The target was a protein adenylyltransferase, or possibly one domain of it, and the binder was an antibody Fv.

Target sequence: MLTREKIIQKLREELPFLKKEFGVKSIGIFGSYTKGTQSKDSDIDLIIEFEKPIGLAFMDLASYVEELLGKKVDILTPEGIKSIRVNKIAKDIKKSVIYV

Starting design: VH: QVQLVESGGGVVRPGRSLRLSCAASGFTFSEYSMNWVRQAPGKGLEWVAYIRRFVGLKYYRDSVKGRFTISRDDSKNTLYLQMNSLRTEDTAVYYCARDGKPNNDENPYIEGMDVWGLGTTVTVSS VL: DIVMTQSPLSLSVTPGEPASISCRSSQSVLLSDGNNYLDWYLQKPGHSPQLLIYLASNRFSGVPDRFSGSGSGTEYTLKISRVEAEDVGVYYCMQSLTYPYTFGQGTKLEIK

Backbone model:
Amino acid sequence: MLTREKIIQKLREELPFLKKEFGVKSIGIFGSYTKGTQSKDSDIDLIIEFEKPIGLAFMDLASYVEELLGKKVDILTPEGIKSIRVNKIAKDIKKSVIYV
Amino acid sequence: QVQLVESGGGVVRPGRSLRLSCAASGFTFSEYSMNWVRQAPGKGLEWVAYIRRFVGLKYYRDSVKGRFTISRDDSKNTLYLQMNSLRTEDTAVYYCARDGKPNNDENPYIEGMDVWGLGTTVTVSS
Amino acid sequence: DIVMTQSPLSLSVTPGEPASISCRSSQSVLLSDGNNYLDWYLQKPGHSPQLLIYLASNRFSGVPDRFSGSGSGTEYTLKISRVEAEDVGVYYCMQSLTYPYTFGQGTKLEIK
């Protein structure tokens, strides 16, 4: 089954391509896979920073990563974290992120 | 022994089709992105097409879009180039070439084409 | 498309002497990750191309240390510190930042 270590390995190996083709600056995982609370139905939670807004190519990136990992992904940006109204949730995400 | 061997070249009239094959051996083919590069007689190198490892994302030079299709069969360790509606300007030696991949060894982010085949000749003439 | 321009297009060198080949891109091939997406290839007479340098300055495995690459942005240089008979052939730079990947015109190196 897909583990945290395998997710990190796949993303790390793809990171040069993601940077070049999608303008990715950094990518990290958080949520259930970093806490060990995932089920087989759990989405993979990613935080992705971009060098600049990528517009509609964002959907292409999401599809690429879902095909690579074989699971649905939820992608959050640093701007998305700033809009989280519950401060405890935002802090918990920042504490749990594992950057690739 | 890491090796790429192209086949399927020949002499055809304009408007016809050819399918090139590239047989890979000595490495785990499915883990590598692949390219086709061509060289017209007496001319320089020209990149033609690319197919991504794991995910079948494909890119083409504009002059071949809609006419050429790159594909791969990882179970047969084989790369393909289907060339339809051939034109005289497609006349060239066609090379398959393997992209380097990241690893944790000396060269973790090799982006260059690190293994090339011997080439197969395609001649399109009336 | 990014146009890659090499100079000189032809070079005759006495064995043991240095050689230098320039490659200019029509736009920067330096990405914000700090990498210059510029490779160098050698095609020896009668052979397929072989990788020499990737990401502007990294020597590929098995390439002699007399070959070195440098540059950033739009200007890149391949240097051979002491040319040997086995170095004859055509040298190509290639950018791999954006599709289509594009090669320079090639620089033919000959021995005097």
């Amino acid at each position: 089954m897909l583990t945290r270590e395998k997710i990190i390995q796949k993303l790390r190996e793809e990171l040069p391509f993601l940077k070049k083709e999608f303008g990715v600056k950094s990518i990290g995982i958080f949520g259930s896979y970093t806490k060990g609370t995932q089920s087989k139905d759990s989405d993979i939670d990613l935080i992705i920073e971009f060098e600049k807004p990528i517009g509609l190519a964002f959907m292409d990136l999401a599809s690429y990563v879902e095909e690579l990992l074989g699971k649905k992904v939820d992608i959050l940006t640093p701007e998305g974290i700033k809009s989280i109204r519950v401060n405890k949730i935002a802090k918990d995400i920042k504490k749990s992120v594992i950057y690739v | 022994q890491v090796q790429l061997v192209e086949s399927g070249g020949g002499v055809v009239r304009p408007g016809r089709s050819l399918r090139l094959s590239c047989a890979a051996s000595g490495f785990t083919f499915s883990e590598y992105s692949m390219n086709w590069v061509r060289q017209a007689p007496g001319k320089g190198l020209e990149w033609v097409a690319y197919i991504r490892r794991f995910v079948g994302l494909k890119y083409y030079r504009d002059s071949v879009k809609g006419r050429f299709t790159i594909s791969r069969d990882d179970s047969k360790n084989t790369l393909y180039l289907q060339m339809n509606s051939l034109r005289t300007e497609d006349t060239a030696v066609y090379y398959c070439a393997r992209d380097g991949k990241p690893n944790n060894d000396e060269n973790p982010y090799i982006e260059g084409m690190d293994v090339w085949g011997l080439g197969t000749t395609v001649t399109v003439s009336s | 498309d990014i146009v890659m321009t090499q100079s000189p297009l032809s070079l005759s060198v006495t064995p043991g002497e240095p050689a230098s080949i320039s490659c200019r891109s029509s736009q920067s091939v330096l990405l914000s990750d700090g990498n210059n997406y510029l490779d160098w290839y050698l095609q020896k007479p009668g052979h397929s191309p072989q990788l020499l340098i990737y990401l502007a300055s990294n020597r590929f495995s098995g390439v002699p240390d007399r070959f070195s690459g440098s540059g950033s942005g739009t200007e890149y240089t391949l240097k051979i510190s002491r040319v040997e008979a086995e170095d004859v052939g055509v040298y190509y730079c290639m950018q791999s930042l954006t599709y289509p990947y594009t090669f320079g015109q090639g620089t033919k190196l000959e021995i005097k």

The site was mostly helical. Target Pro16, Phe17, Tyr64 and Leu68 offered nonpolar surface among charged residues, including Glu13, Glu14, Lys20, Glu21 and Glu67. Binder residues are labelled heavy or light, and numbering is sequential along each chain.

All structures and effects on binding were computed predictions, not measurements. Each mutant was built on and compared with the baseline, the best design up to that point.

## Mutant 1: heavy V55N

Heavy Val55, in CDR-H2, rested against target Tyr64, Glu67 and Leu68. In the V55N variant, the predicted interaction was weakened. The complex could not be modelled reliably, but a polar amide probably suited this largely nonpolar patch less than valine did.

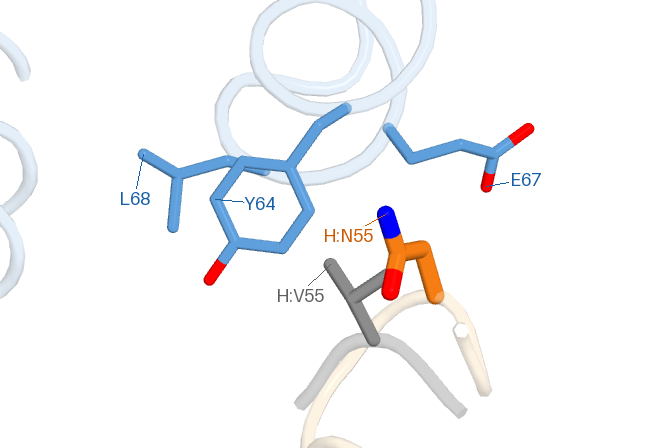
Heavy V55N beside target Tyr64, Glu67 and Leu68, with the old side chain gray, the new one orange and target residues blue. Throughout, dashed lines are the polar contacts of just the one model drawn; a bond that most other predictions lack is treated as absent in the text.

## Mutant 2: heavy G56S

Heavy Gly56 had no steady target contact. If tested, G56S was expected to come out ahead, and it became the baseline. The serine hydrogen-bonded to target Glu67 through both backbone and side chain, which likely anchored the loop. Elsewhere, light Leu97 gained contact with target Lys20.

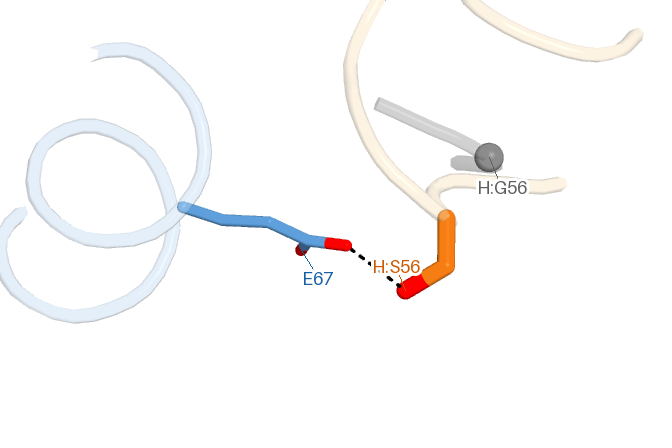
Heavy G56S beside target Glu67.

## Mutant 3: heavy V55L/N103D

Heavy Val55 lay on target Tyr64, Glu67 and Leu68, while heavy Asn103 in CDR-H3 grazed target Glu13. Carrying V55L/N103D, the binder was predicted to attach far less firmly. No dependable pose emerged. Leucine may have crowded the patch, or aspartate repelled Glu13; the effects could not be separated.

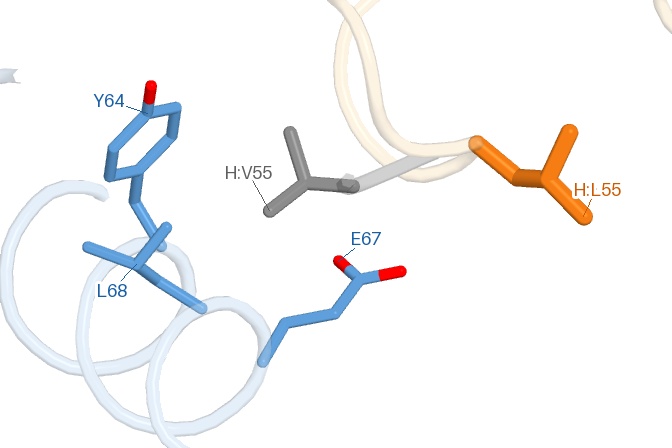
Heavy V55L overlaid on the baseline pose, with target Tyr64, Glu67 and Leu68.

## Mutant 4: heavy V55R

Arginine replaced heavy Val55 on the same three target residues. The modelled interaction was weakened. The arginine only brushed target Glu67, and although heavy Phe54 and Leu57 picked up contacts, these apparently did not make up for the valine's close fit.

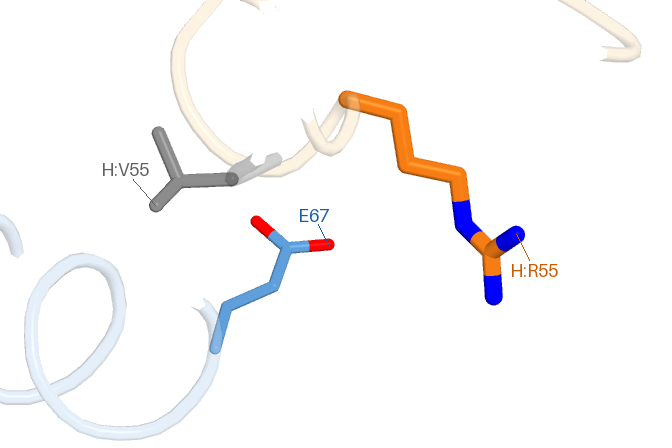
Heavy V55R near target Glu67, with the baseline overlaid on the mutant's pose.

## Mutant 5: heavy Y59D

Heavy Tyr59, in CDR-H2, hydrogen-bonded to target Glu21. Y59D was expected to fall far behind the baseline. Aspartate made no steady contact, and light Leu97 and Tyr101 lost their hold on target Lys20. A short acid probably could not reach Glu21 and may have repelled it.

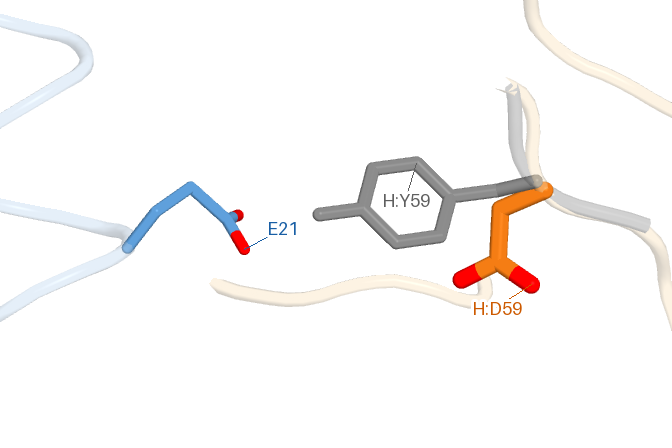
Heavy Y59D beside target Glu21.

## Mutant 6: heavy R52Y

Heavy Arg52, in CDR-H2, formed a salt bridge with target Glu14, lay against Phe17 and hydrogen-bonded to Tyr64. With R52Y, predicted attachment was much weaker. The binder could not be placed with confidence, but losing the charge that paired with Glu14 was a likely cause.

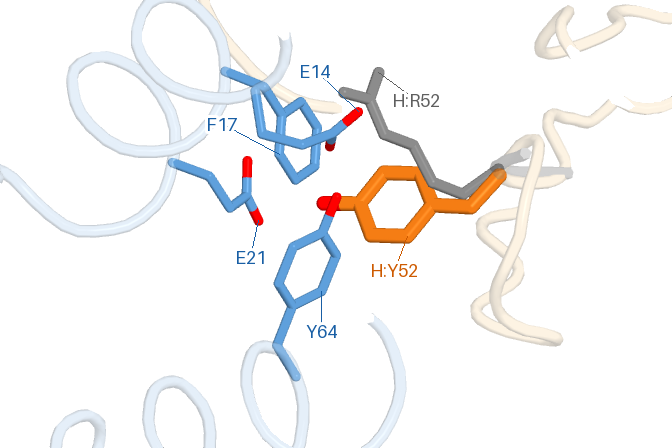
Heavy R52Y overlaid on the baseline pose, with target Glu14, Phe17, Glu21 and Tyr64.

## Mutant 7: light L31F

Light Leu31, in CDR-L1, leaned on target Lys20. In the L31F variant, the computed interaction was weakened. The ring reached target Lys19 as well, but light Tyr101 lost its hydrogen bond to Lys20 and heavy Pro102 left target Glu13. The extra bulk may have unsettled the wider fit.

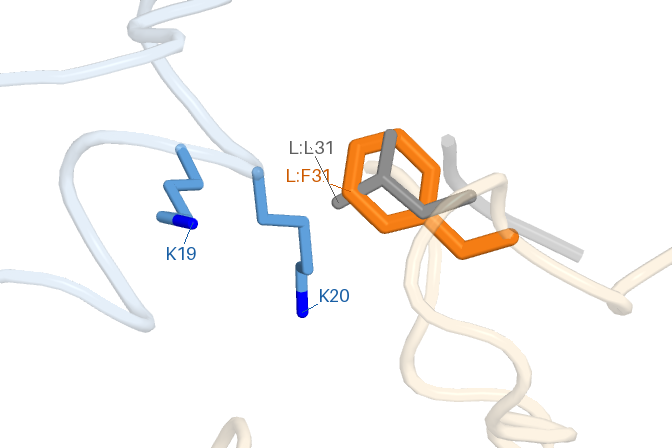
Light L31F beside target Lys19 and Lys20.

## Mutant 8: heavy R52V

Valine replaced heavy Arg52, the partner of target Glu14, Phe17 and Tyr64. R52V was predicted to trail the baseline. Valine touched both aromatic rings, but the salt bridge was gone and the pose shifted, taking heavy Val55 off target Glu67 and Leu68. Nonpolar contact alone seemed insufficient here.

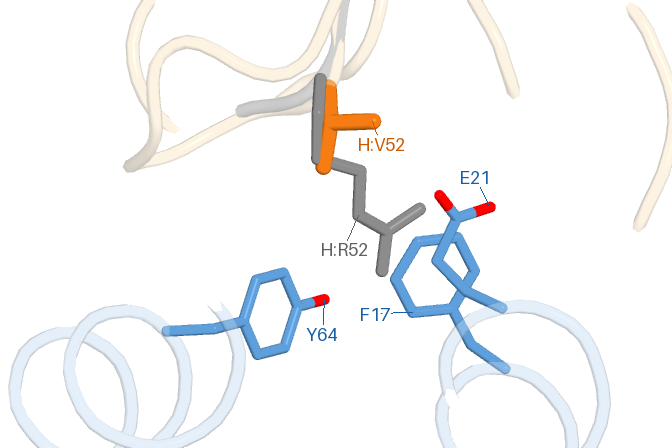
Heavy R52V near target Phe17, Glu21 and Tyr64, with the baseline overlaid on the mutant's pose.

## Mutant 9: heavy D99E/D105P

In CDR-H3, heavy Asp99 had no steady target contact, and heavy Asp105 formed a salt bridge with target Arg12. Carrying D99E/D105P, the binder was predicted to attach more firmly, and both mutations were kept.

The glutamate stayed out of contact and the proline only skimmed Arg12. Heavy Ile110 settled onto target Pro16 and Phe17, while heavy Pro102 and Tyr109 lost contacts. The loop may have rearranged to cover nonpolar surface better, though neither mutation could be credited alone.

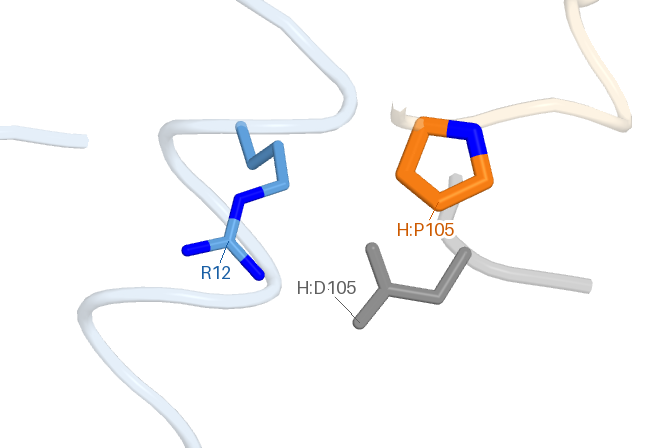
Heavy D105P beside target Arg12.

## Mutant 10: light Y101W

Light Tyr101, in CDR-L3, hydrogen-bonded to target Lys20. In the Y101W variant, the predicted interaction was roughly preserved, and the baseline stood. Tryptophan made only glancing contact with Lys20, suggesting that this hydrogen bond contributed little.

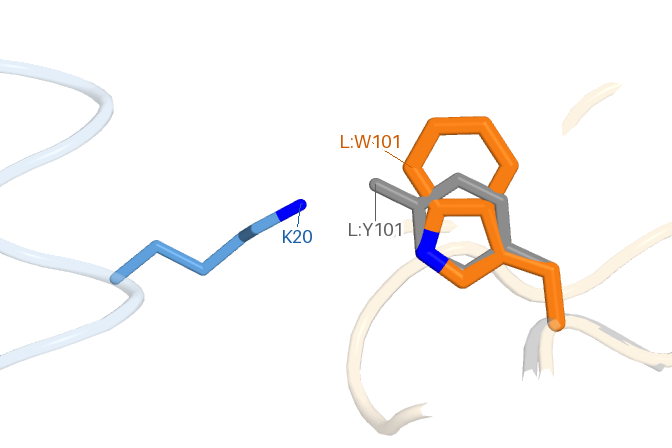
Light Y101W beside target Lys20.

## Mutant 11: heavy R53Y/S56K

Heavy Arg53 formed a salt bridge with target Glu14 and a hydrogen bond to the Glu13 backbone; heavy Ser56 bonded to target Glu67. R53Y/S56K was expected to finish far behind the baseline. It gave no trustworthy pose, and losing either set of polar contacts could have been responsible.

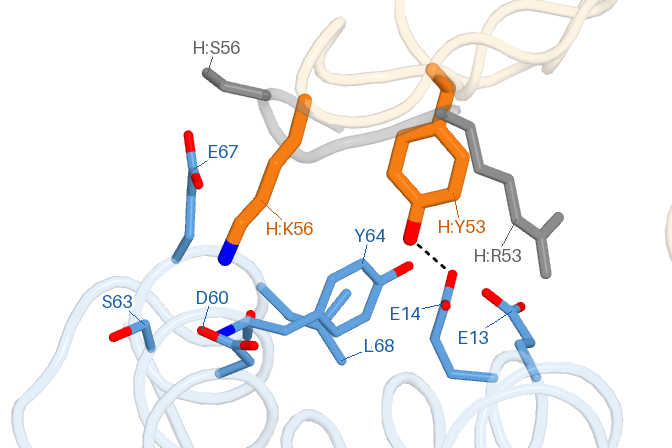
Heavy R53Y/S56K with target residues including Glu13, Glu14, Tyr64 and Glu67.

## Mutant 12: light Y37K/S96N

Light Tyr37 pressed against target Lys20, to which the light Ser96 backbone hydrogen-bonded. With Y37K/S96N, modelled attachment was less firm. Asparagine kept the backbone bond, but the new lysine made no steady contact, and heavy Ile110 left target Pro16 and Phe17. Trading a ring for a positive charge near Lys20 was a plausible cause, though not an isolated one.

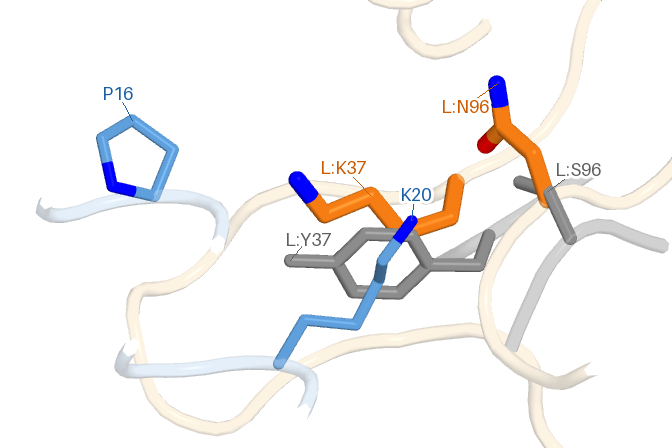
Light Y37K/S96N beside target Pro16 and Lys20.

## Mutant 13: heavy V55K

Heavy Val55 still covered target Tyr64, Glu67 and Leu68. In the V55K variant, the predicted interaction was greatly weakened. Lysine made only a backbone hydrogen bond to Glu67, with no salt bridge. A long, charged chain apparently could not replace compact packing, even beside an acid.

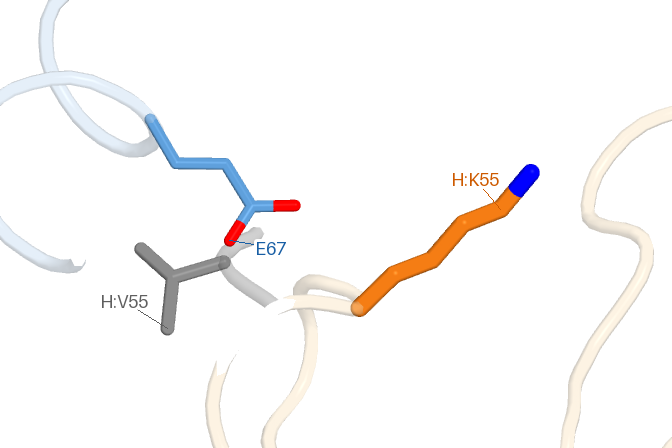
Heavy V55K near target Glu67, with the baseline overlaid on the mutant's pose.

## Mutant 14: heavy R53K/light L31E

Heavy Arg53 engaged target Glu13 and Glu14, and light Leu31 touched target Lys20. If tested, the double mutant was expected to lag far behind the baseline. Its pose was unresolved. Lysine kept the charge but perhaps not arginine's hydrogen-bond geometry, while glutamate gave up a nonpolar surface; either could have mattered.

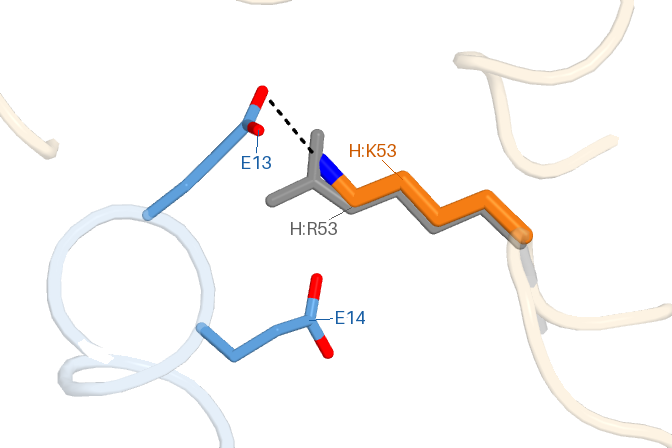
Heavy R53K beside target Glu13 and Glu14.

## Mutant 15: light Y99V

Light Tyr99, in CDR-L3, made marginal contact with target Phe17, Lys20 and Glu21. Carrying Y99V, the binder was predicted to hold more firmly, and it became the baseline. Valine had no steady target contact, but heavy Tyr50 now met Phe17. Removing a loosely engaged ring may have made room for this.

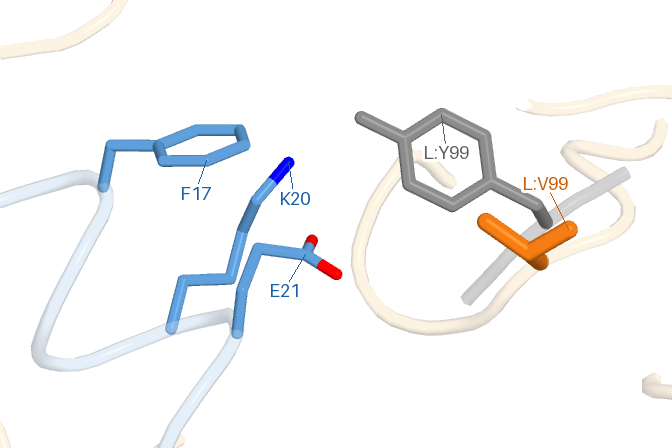
Light Y99V beside target Phe17, Lys20 and Glu21.

## Mutant 16: heavy R52M

Heavy Arg52 paired with target Glu14, lay against Phe17 and Tyr64, and hydrogen-bonded to the latter. In the R52M variant, the computed interaction was sharply weakened. No reliable pose was found. Methionine is long but uncharged, which again pointed to a need for arginine's polar tip.

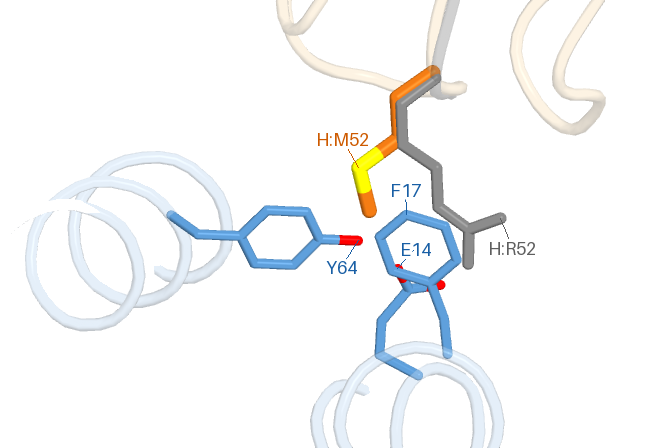
Heavy R52M overlaid on the baseline pose, with target Glu14, Phe17 and Tyr64.

## Mutant 17: heavy V55K

V55K recurred on the baseline containing light Y99V, where heavy Val55 retained its three target partners. It was expected to come out far behind. This time the pose was uncertain, but the repeated result suggested that lysine suited the patch poorly in either background.

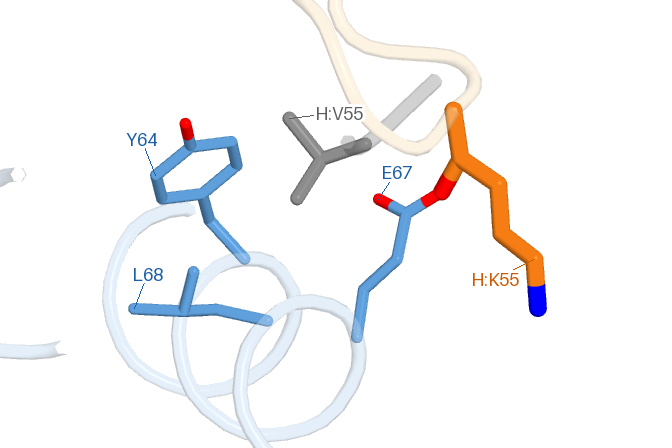
Heavy V55K beside target Tyr64, Glu67 and Leu68.

## Mutant 18: heavy Y50V

Heavy Tyr50, in CDR-H2, rested on target Phe17. With Y50V, the binder was predicted to attach much less firmly. Valine lost that contact, and heavy Arg52 left target Glu14 and Tyr64 to pair with Glu21. The ring probably both covered Phe17 and helped position the arginine.

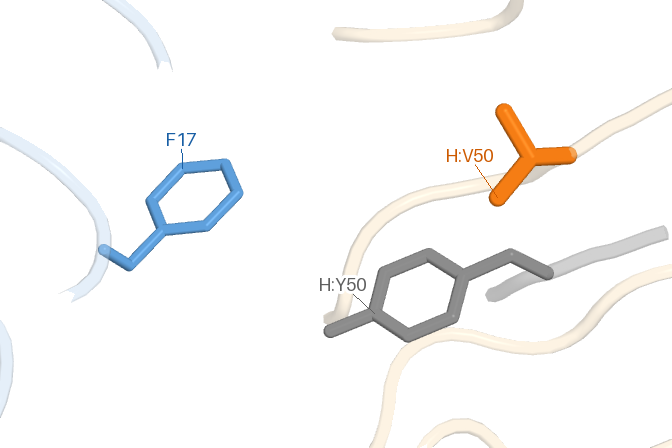
Heavy Y50V beside target Phe17.

## The final design and the target's preferences

The best design was mutant 15, carrying heavy G56S/D99E/D105P and light Y99V. Its predicted binding was far better than that of the starting design, with moderate confidence in the modelled interface.

Final design: VH: QVQLVESGGGVVRPGRSLRLSCAASGFTFSEYSMNWVRQAPGKGLEWVAYIRRFVSLKYYRDSVKGRFTISRDDSKNTLYLQMNSLRTEDTAVYYCAREGKPNNPENPYIEGMDVWGLGTTVTVSS VL: DIVMTQSPLSLSVTPGEPASISCRSSQSVLLSDGNNYLDWYLQKPGHSPQLLIYLASNRFSGVPDRFSGSGSGTEYTLKISRVEAEDVGVYYCMQSLTVPYTFGQGTKLEIK

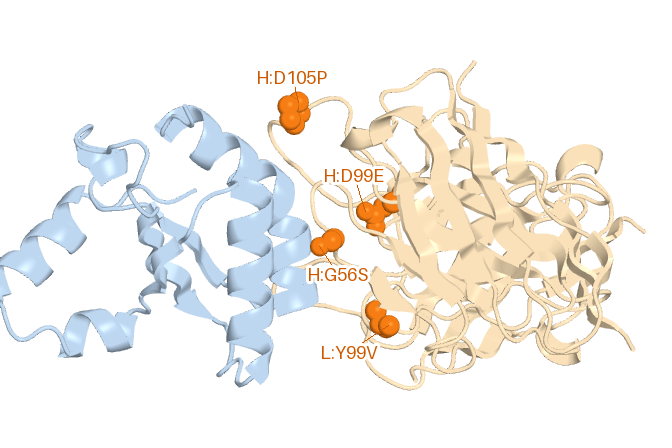
The final complex, with the target pale blue, the binder pale orange and side chains that differ from the start as orange spheres.

The predictions favored an interface carried by CDR-H2. On the heavy chain, this meant arginines at 52 and 53 facing target Glu14, an aromatic ring at 50 on target Phe17, and a compact valine at 55 against target Tyr64, Glu67 and Leu68. Hydroxyl-bearing heavy Ser56 and Tyr59 supplied hydrogen bonds to target Glu67 and Glu21, respectively. The case for heavy Arg53 rested on its contacts and on double mutants.

Around that core, the favored design laid heavy Ile110 over target Pro16 and Phe17, and surrounded target Lys20 with light Leu31, Tyr37 and the Ser96 backbone. A smaller side chain was preferred at light 99, and tryptophan was tolerated at light 101. The predictions argued against replacing heavy Arg52, shrinking heavy Tyr50, placing polar or long charged residues at heavy 55, putting an acid at heavy 59, or adding a bulky ring at light 31.